# Editing a nanobody against 7-methyl-GTP pyrophosphatase

The target is 7-methyl-GTP pyrophosphatase from Photobacterium profundum: MTQPLLLASTSPFRKVLLDKFQYPFETANPNTDESSFSGESAEALVQRLAEQKAKACGNNYPEHLIIGSDQVCVINGKIIGKPHTVENACLQLKAASGQIVTFYTGLCLYNAKTGQSDVICEPFHVHFRQLTEQEIERYIEREMPLYCAGSFMCEGLGIALFNKLEGRDPNTLIGLPLIALREMLEKQGISIL

The starting binder is a 123-residue nanobody: EVQLVESGGGLVKPGGSLRLSCAASGFTFGFDQWAWFRQAPGKEREFVSAIFTDGGTHYARSVKGRFTISRDNAKNSLYLQMNSLRAEDTAVYYCAARWFLDDSSGQFGSYYWGQGTLVTVSS

Predicted structure:
């Protein structure tokens, strides 16, 4: 008898991603604090938050396998948030120019019935080409990426900013590592195929 | 399917005003970002104004002080009040909207686009 599946997220994009498995699931809002701890690495942060989100739903869904996920953007070793202003967006893209911008995505599959957690961090590397100030200004004017960490979107016009995209799973960059999740589900007795 | 439908375009004399509306349907949650873009004949599409969930607004330099963006969350509608119109404001105006993952970097979330409404400013 297989356990029901819950996505601990109300994000429409994570729901769309998980829908790719064509396997039934419920969704719930984890209502968790996303604050970092002093000295916490990006990898530790996303793993901890992914697990926190999954476990936060455990009391209300005690028979479920619960998926939690979290993602941060890192430029030059610093966790980078959303710029909110055109000025900050310019600064973020100047810092990204010629660099590798890494997105770390944490993924947790929590078995609320047994108390087992399986947690990973999966990176995705965005290799920026050298950008001129004019290219940066033009991109921002056309995309207005003020709620995008790092001041760019990999989808759409942002493709003109990169030398390459490097990672195991393009769904990881969007926000949910599906290849890894399939492996975790198999360990818990759920075969997607 | 998400649909955005603009209205309120038309012909207006320089110095006049228009109010554009955009009604959204086909979804069960609100957008994180709404925007107006415009495209004049022979030119690339350009940003006009945006409004975010937190109420923050941004305006292109060419329209700041003359245009006001607003939204009505209960009606799933976006508005653009355009005052002191000039010939250079002539364009097809597009409503755009998107949302981001609630705990993600915002790397994906292409705009949904309306079909556009024509604004002509001519003496």
């Amino acid at each position: 008898m297989t356990q029901p599946l819950l996505l601990a997220s109300t994000s429409p994009f994570r729901k769309v991603l998980l829908d790719k498995f064509q396997y039934p699931f419920e969704t719930a809002n984890p209502n968790t604090d996303e604050s970092s701890f002093s000295g916490e690495s990006a990898e530790a942060l996303v793993q901890r938050l992914a697990e926190q989100k999954a476990k936060a739903c455990g009391n209300n869904y005690p028979e479920h396998l619960i998926i939690g996920s979290d993602q941060v953007c890192v430029i030059n070793g610093k966790i980078i948030g959303k710029p909110h202003t055109v000025e900050n967006a310019c600064l973020q893209l100047k810092a990204a120019s010629g660099q590798i911008v890494t997105f770390y995505t944490g993924l947790c599959l929590y078995n609320a019935k047994t108390g087992q957690s399986d947690v990973i961090c999966e990176p995705f590397h965005v290799h920026f080409r050298q950008l001129t100030e004019q290219e940066i200004e033009r991109y921002i004017e056309r995309e207005m990426p003020l709620y995008c960490a790092g001041s760019f979107m990999c989808e759409g016009l942002g493709i003109a900013l990169f030398n390459k995209l490097e990672g195991r799973d393009p769904n990881t960059l969007i926000g949910l590592p599906l290849i890894a999740l399939r492996e975790m589900l198999e360990k818990q007795g759920i075969s997607i195929l | 399917e998400v649909q955005l439908v603009e209205s309120g375009g038309g012909l207006v004399k320089p110095g006049g005003s228009l109010r554009l509306s955009c009604a959204a349907s086909g979804f069960t949650f609100g957008f994180d970002q709404w925007a107006w873009f415009r495209q004049a004949p022979g030119k690339e599409r350009e940003f006009v104004s945006a409004i975010f969930t937190d109420g923050g607004t941004h305006y292109a330099r060419s329209v700041k002080g003359r245009f006001t963006i607003s939204r009505d969350n209960a009606k799933n509608s976006l508005y653009l009040q355009m005052n002191s119109l000039r010939a250079e404001d002539t364009a097809v105006y597009y409503c755009a909207a998107r949302w981001f993952l609630d705990d993600s970097s915002g790397q994906f979330g292409s705009y949904y686009w309306g079909q556009g409404t024509l604004v002509t400013v001519s003496s």

The target's site combines charged residues (Arg14, Lys53, Asp70, Glu143) with nonpolar surfaces around Phe13, Phe103, Tyr147 and Met153. Numbering runs sequentially along each chain, without an antibody scheme. All structures and binding effects described here are computed predictions, not laboratory measurements. Each trial is compared with the parent, the best design so far.

## 1. Binder position 105

What does p.Ser105Ile do to a CDR3 serine that hydrogen-bonds to target Gln71 and Ala149 and touches target Phe103?

Predicted binding is essentially unchanged, and the parent stays. Isoleucine keeps the backbone bond to target Ala149 and rests against target Gln71, Val72 and Phe103. Added packing may offset the lost hydrogen bonds.

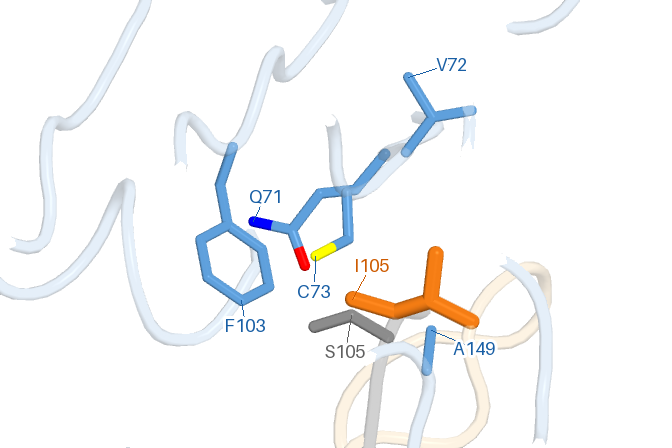
The p.Ser105Ile edit, old side chain gray and new orange, with target Gln71, Val72, Phe103 and Ala149 in blue. Each close-up shows one of several predicted models, with close polar atoms joined by dashes; some don't hold up in repeat predictions, and the text doesn't count them.

## 2. Binder position 109

What follows p.Gly109Ile, where the CDR3 glycine grazes target Phe13, Met153 and Glu155?

Predicted binding is greatly reduced, so the edit is dropped. No reliable pose emerges; the loop may need glycine's small size or flexibility.

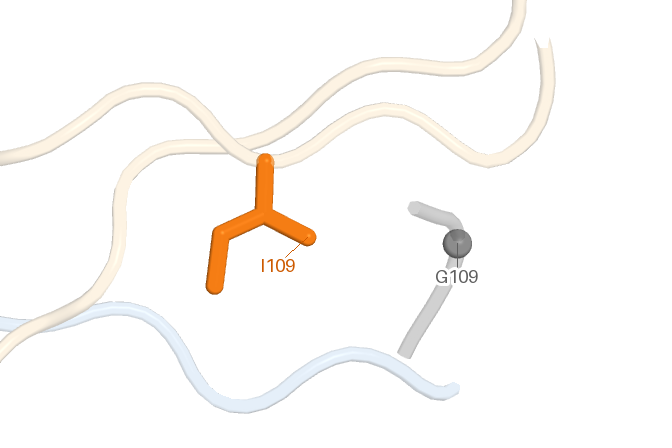
The p.Gly109Ile edit, with the old binder overlaid on the new pose.

## 3. Binder positions 58, 103 and 109

How do p.His58Ile, p.Asp103Gln and p.Gly109Lys fare together? His58 in CDR2 touches target Leu146, Asp103 in CDR3 forms salt bridges with target Arg14 and Lys53, and the glycine makes only glancing contact.

Predicted binding is sharply reduced, and the parent stands. The binder cannot be placed confidently. Losing the glycine could suffice, though no edit is isolated here.

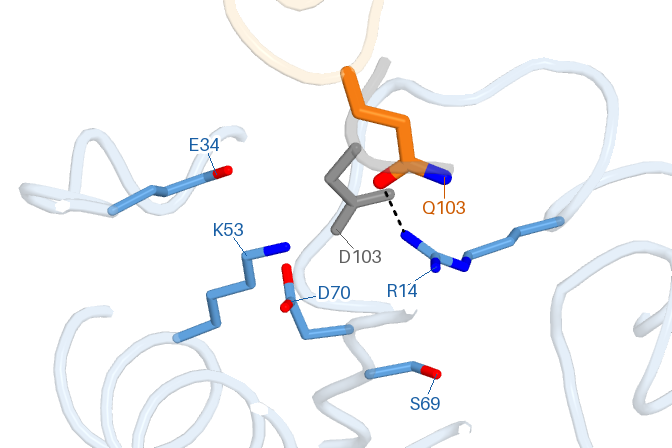
The p.Asp103Gln edit with target Arg14, Glu34, Lys53 and Asp70.

## 4. Binder positions 33, 54 and 102

What about p.Gln33Trp, p.Asp54Met and p.Asp102Tyr, one in each CDR? Gln33 brushes target Met144, Asp54 hydrogen-bonds to target Tyr147, and Asp102 just reaches target Glu34.

The set is discarded, with predicted binding greatly reduced and the pose uncertain. Bulkier, less polar side chains may fit poorly, but the cause is unresolved.

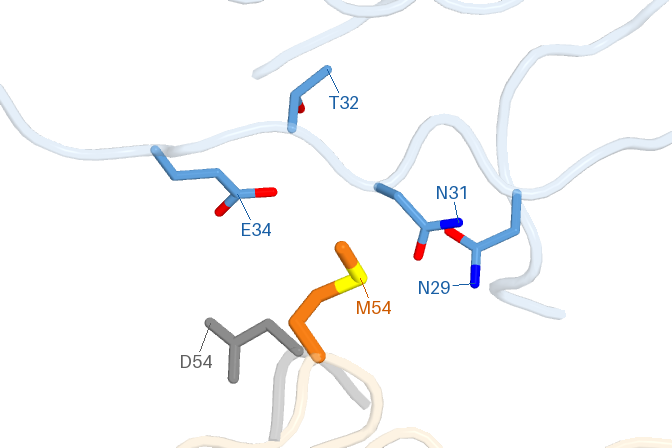
The p.Asp54Met edit with target Asn29, Asn31, Thr32 and Glu34, the old binder overlaid on the new pose.

## 5. Binder positions 100, 102 and 107

What comes of p.Phe100Glu, p.Asp102Pro and p.Gln107Asn in CDR3? Phe100 lies against target Tyr147, Asp102 grazes target Glu34, and Gln107 touches target Phe103 while hydrogen-bonding to the target backbone at Ala149 and Phe152.

Predicted binding is about the same, so none is kept. In a shifted pose, Glu100 pairs with target Lys82, Pro102 meets target Ser11, and Asn107 bonds to target Gln71 and Leu173. Gains and losses may cancel.

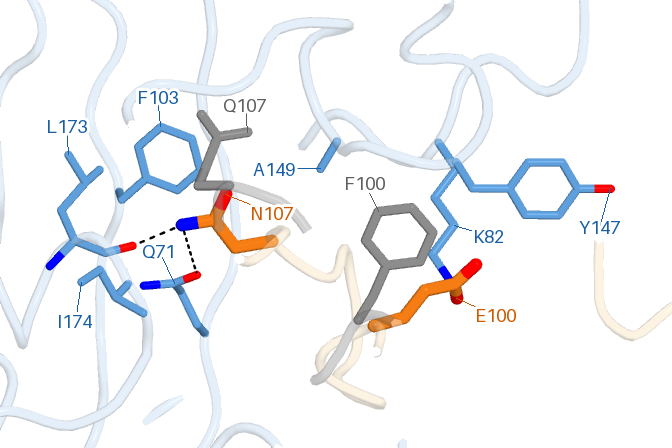
The p.Gln107Asn and p.Phe100Glu edits with target Gln71, Lys82, Tyr147 and Leu173.

## 6. Binder position 103

What does p.Asp103Glu do alone, at the aspartate bridging target Arg14 and Lys53?

Predicted binding is greatly reduced, and aspartate stays. There is no trustworthy pose to inspect. Since the charge is preserved, extra length is the likely problem, perhaps crowding the nearby target acids Glu34 and Asp70.

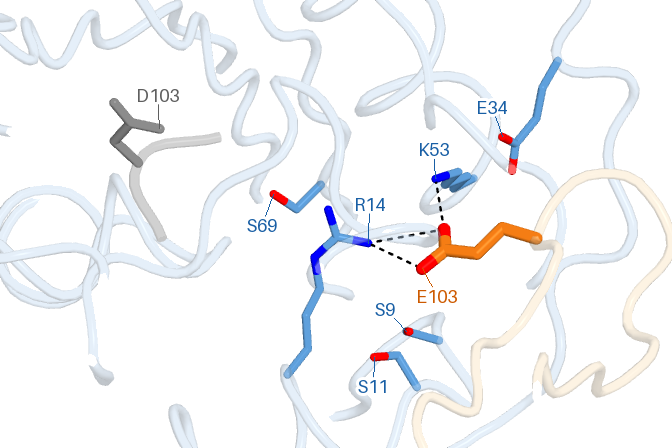
The p.Asp103Glu edit with target Arg14, Glu34 and Lys53, the old binder overlaid on the new pose.

## 7. Binder positions 100, 101 and 111

How does CDR3 respond to p.Phe100Glu, p.Leu101Asp and p.Tyr111Phe? Phe100 touches target Tyr147, Leu101 contacts target Ser11, Phe13 and Arg14, and Tyr111 skims target Glu143.

The parent remains, as predicted binding is effectively unchanged. Glu100 still meets target Tyr147, and Phe111 makes only light contact. Asp101 swaps its packing for a salt bridge with target Lys82, possibly an even trade.

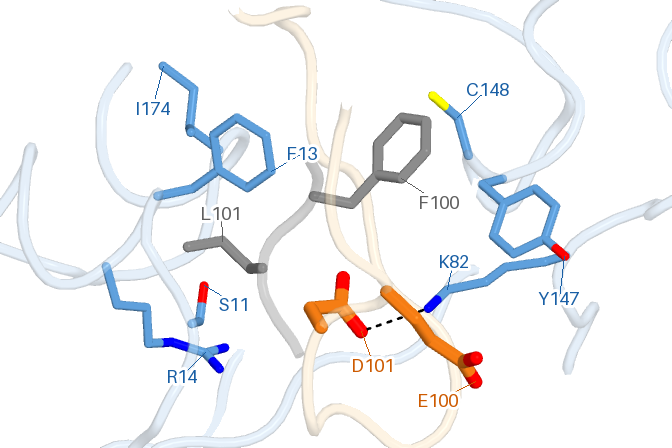
The p.Leu101Asp and p.Phe100Glu edits with target Phe13, Arg14, Lys82 and Tyr147.

## 8. Binder position 58

What happens when p.His58Asn replaces the histidine resting on target Leu146?

Predicted binding holds about level, and the edit is set aside. Asparagine scarcely reaches that leucine, suggesting the contact contributes little.

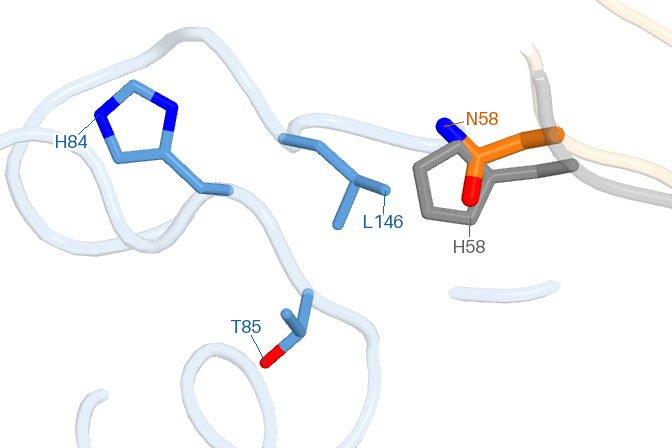
The p.His58Asn edit with target His84, Thr85 and Leu146.

## 9. Binder position 58

And p.His58Glu, which puts a negative charge beside target Leu146?

Again predicted binding is roughly unchanged, and histidine stays. Glutamate lies against target Met144 and Leu146, so the position seems to accept varied polar side chains.

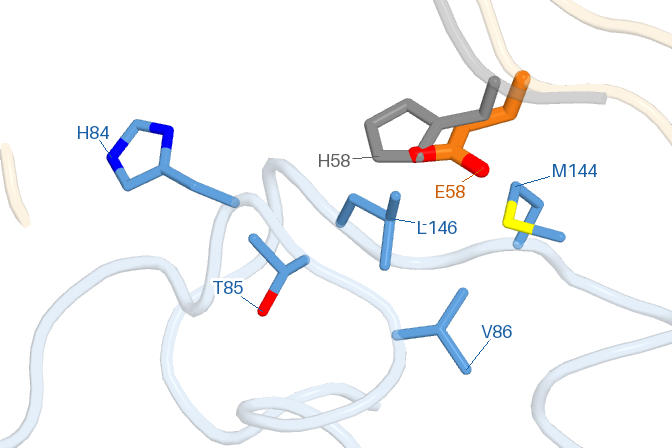
The p.His58Glu edit with target Val86, Met144 and Leu146.

## 10. Binder positions 99, 100 and 103

What results from p.Trp99Val, p.Phe100Val and p.Asp103Thr? Trp99 covers target Pro12 and Phe13, Phe100 meets target Tyr147, and Asp103 pairs with target Arg14 and Lys53.

Predicted binding is about the same, leaving the parent in place. Both valines pack less, while threonine hydrogen-bonds to target Arg14, Lys53 and Asp70. Alongside trial 6, this suggests that short and polar matters more than charged at binder position 103.

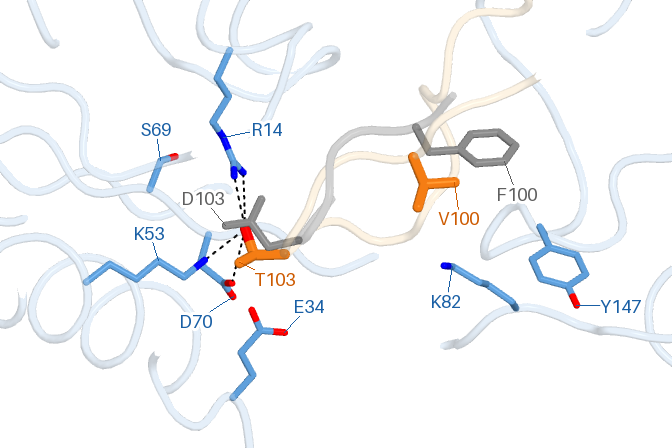
The p.Asp103Thr and p.Phe100Val edits with target Arg14, Lys53, Asp70 and Tyr147.

## 11. Binder positions 98, 99 and 107

How do p.Arg98Val, p.Trp99Tyr and p.Gln107Leu fare in CDR3? Arg98 forms a salt bridge with target Glu143 and touches target Met153, Trp99 covers target Pro12 and Phe13, and Gln107 bonds to the target backbone beside target Phe103.

Predicted binding is improved, and this design becomes the parent. Val98 gives up the salt bridge, Tyr99 preserves the ring contacts, and Leu107 nestles against target Gln71, Val72, Cys73, Phe103 and Ala149. Binder Gln33 also gains a hydrogen bond. Leucine plausibly suits that largely nonpolar patch, but this trial cannot apportion credit.

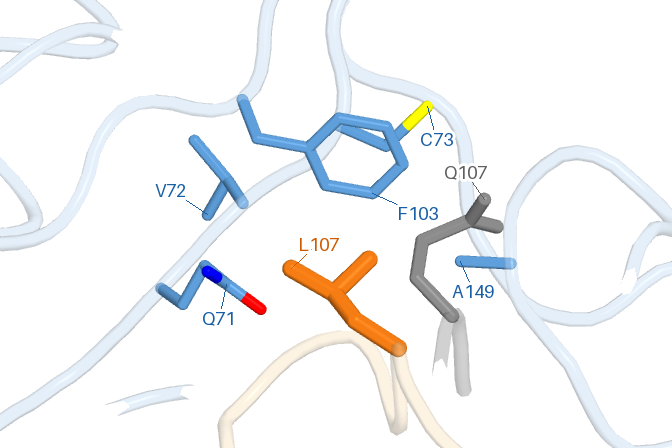
The p.Gln107Leu edit with target Gln71, Val72, Cys73, Phe103 and Ala149, the old binder overlaid on the new pose.

## 12. Binder position 33

What does p.Gln33Ile do, now that this CDR1 glutamine hydrogen-bonds to the backbone of target Met144?

Predicted binding is reduced, so glutamine stays. Isoleucine contacts target Tyr147, but its side chain cannot hydrogen-bond, which probably explains the cost.

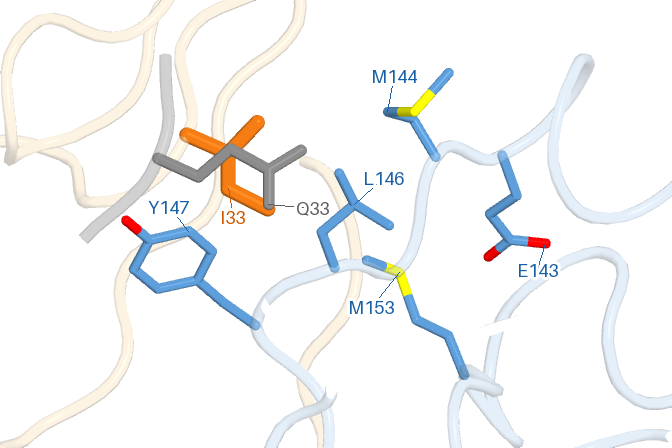
The p.Gln33Ile edit with target Met144, Leu146 and Tyr147.

## 13. Binder position 112

What follows p.Tyr112Ser, at a CDR3 residue with no consistent target contact?

Predicted binding is slightly improved, and the edit is carried forward. Serine has no lasting contact either. Binder Phe47 gains target Arg142 and binder His58 loses target Val86, but the contacts offer no clear explanation.

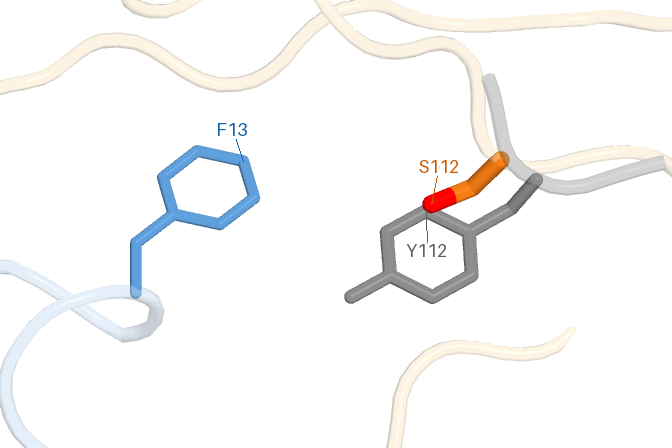
The p.Tyr112Ser edit with target Phe13.

## 14. Binder position 100

What does p.Phe100Glu do alone, where the ring now only brushes target Pro12 and Phe13?

The edit joins the parent, with predicted binding improved. Glutamate finds no stable partner, while the backbone of binder Phe108 gains a hydrogen bond to target Gln71. A charge may suit a position that now seems exposed. Trials 5 and 7 show no gain, but involve other edits and a different parent.

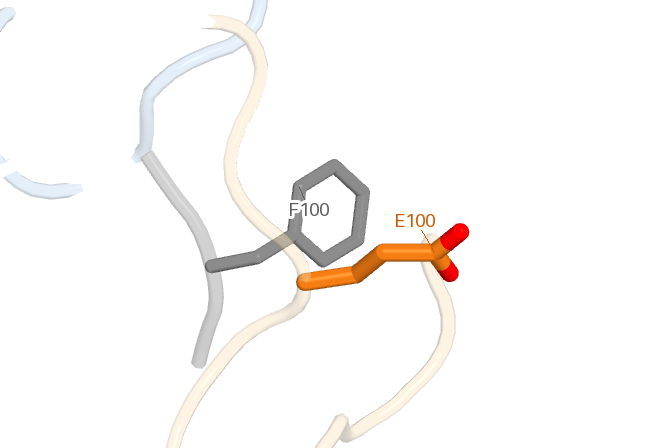
A close-up of the p.Phe100Glu edit.

## 15. Binder position 98

What happens when p.Val98Arg restores arginine, replacing a valine that lightly touches target Tyr147 and Met153?

Predicted binding is reduced, and valine stays. Arginine contacts target Met153 without regaining its original salt bridge. The bridges from binder Asp32 to target Lys82 and from binder Asp103 to target Lys53 disappear, so its bulk may unsettle the loops. This reversal supports valine's own contribution in this parent.

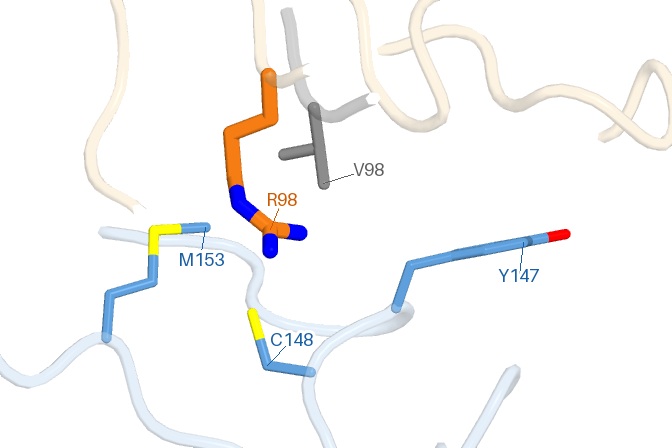
The p.Val98Arg edit with target Tyr147, Cys148 and Met153.

## What does this target want from a binder?

The best design, from trial 14, carries p.Arg98Val, p.Trp99Tyr, p.Phe100Glu, p.Gln107Leu and p.Tyr112Ser: EVQLVESGGGLVKPGGSLRLSCAASGFTFGFDQWAWFRQAPGKEREFVSAIFTDGGTHYARSVKGRFTISRDNAKNSLYLQMNSLRAEDTAVYYCAAVYELDDSSGLFGSYSWGQGTLVTVSS

Its predicted binding is greatly improved over the start, and its interface is modelled with moderate confidence.

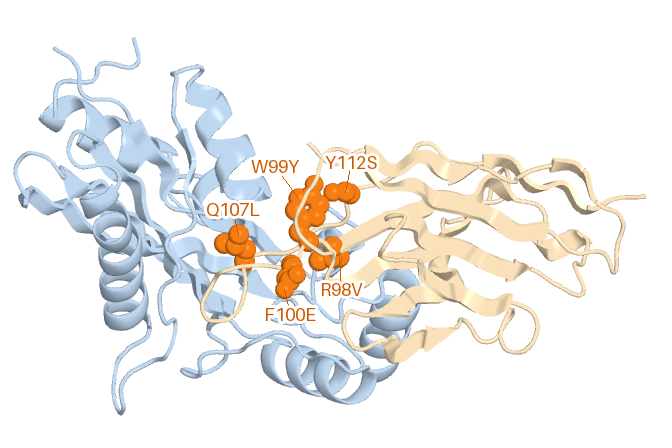
The final complex, target pale blue and binder pale orange, with side chains that differ from the start as orange spheres.

The predictions favor an interface led by CDR3. Binder Tyr99 lays a ring on target Pro12 and Phe13, Leu107 now rests on target Arg14 and Gln71, and Phe108 covers target Met153, Leu173 and Ile174. Binder Asp102 and Asp103 pair with target Arg14, the latter also with target Lys53. Outside this loop, binder Gln33 bonds to the backbone of target Met144, Phe52 covers target Leu146 and Tyr147, and framework Glu44 pairs with target Arg138 and Arg142.

On the binder, the predictions favor compact valine at 98, glutamate at 100, a short polar side chain at 103, a hydrogen-bonding one at 33, glycine at 109 and, slightly, serine at 112. Tyr99 and Leu107 are supported only as part of a combination, and position 58 is permissive. They argue against isoleucine at 33, restoring arginine at 98, lengthening the side chain at 103 and adding bulk at 109.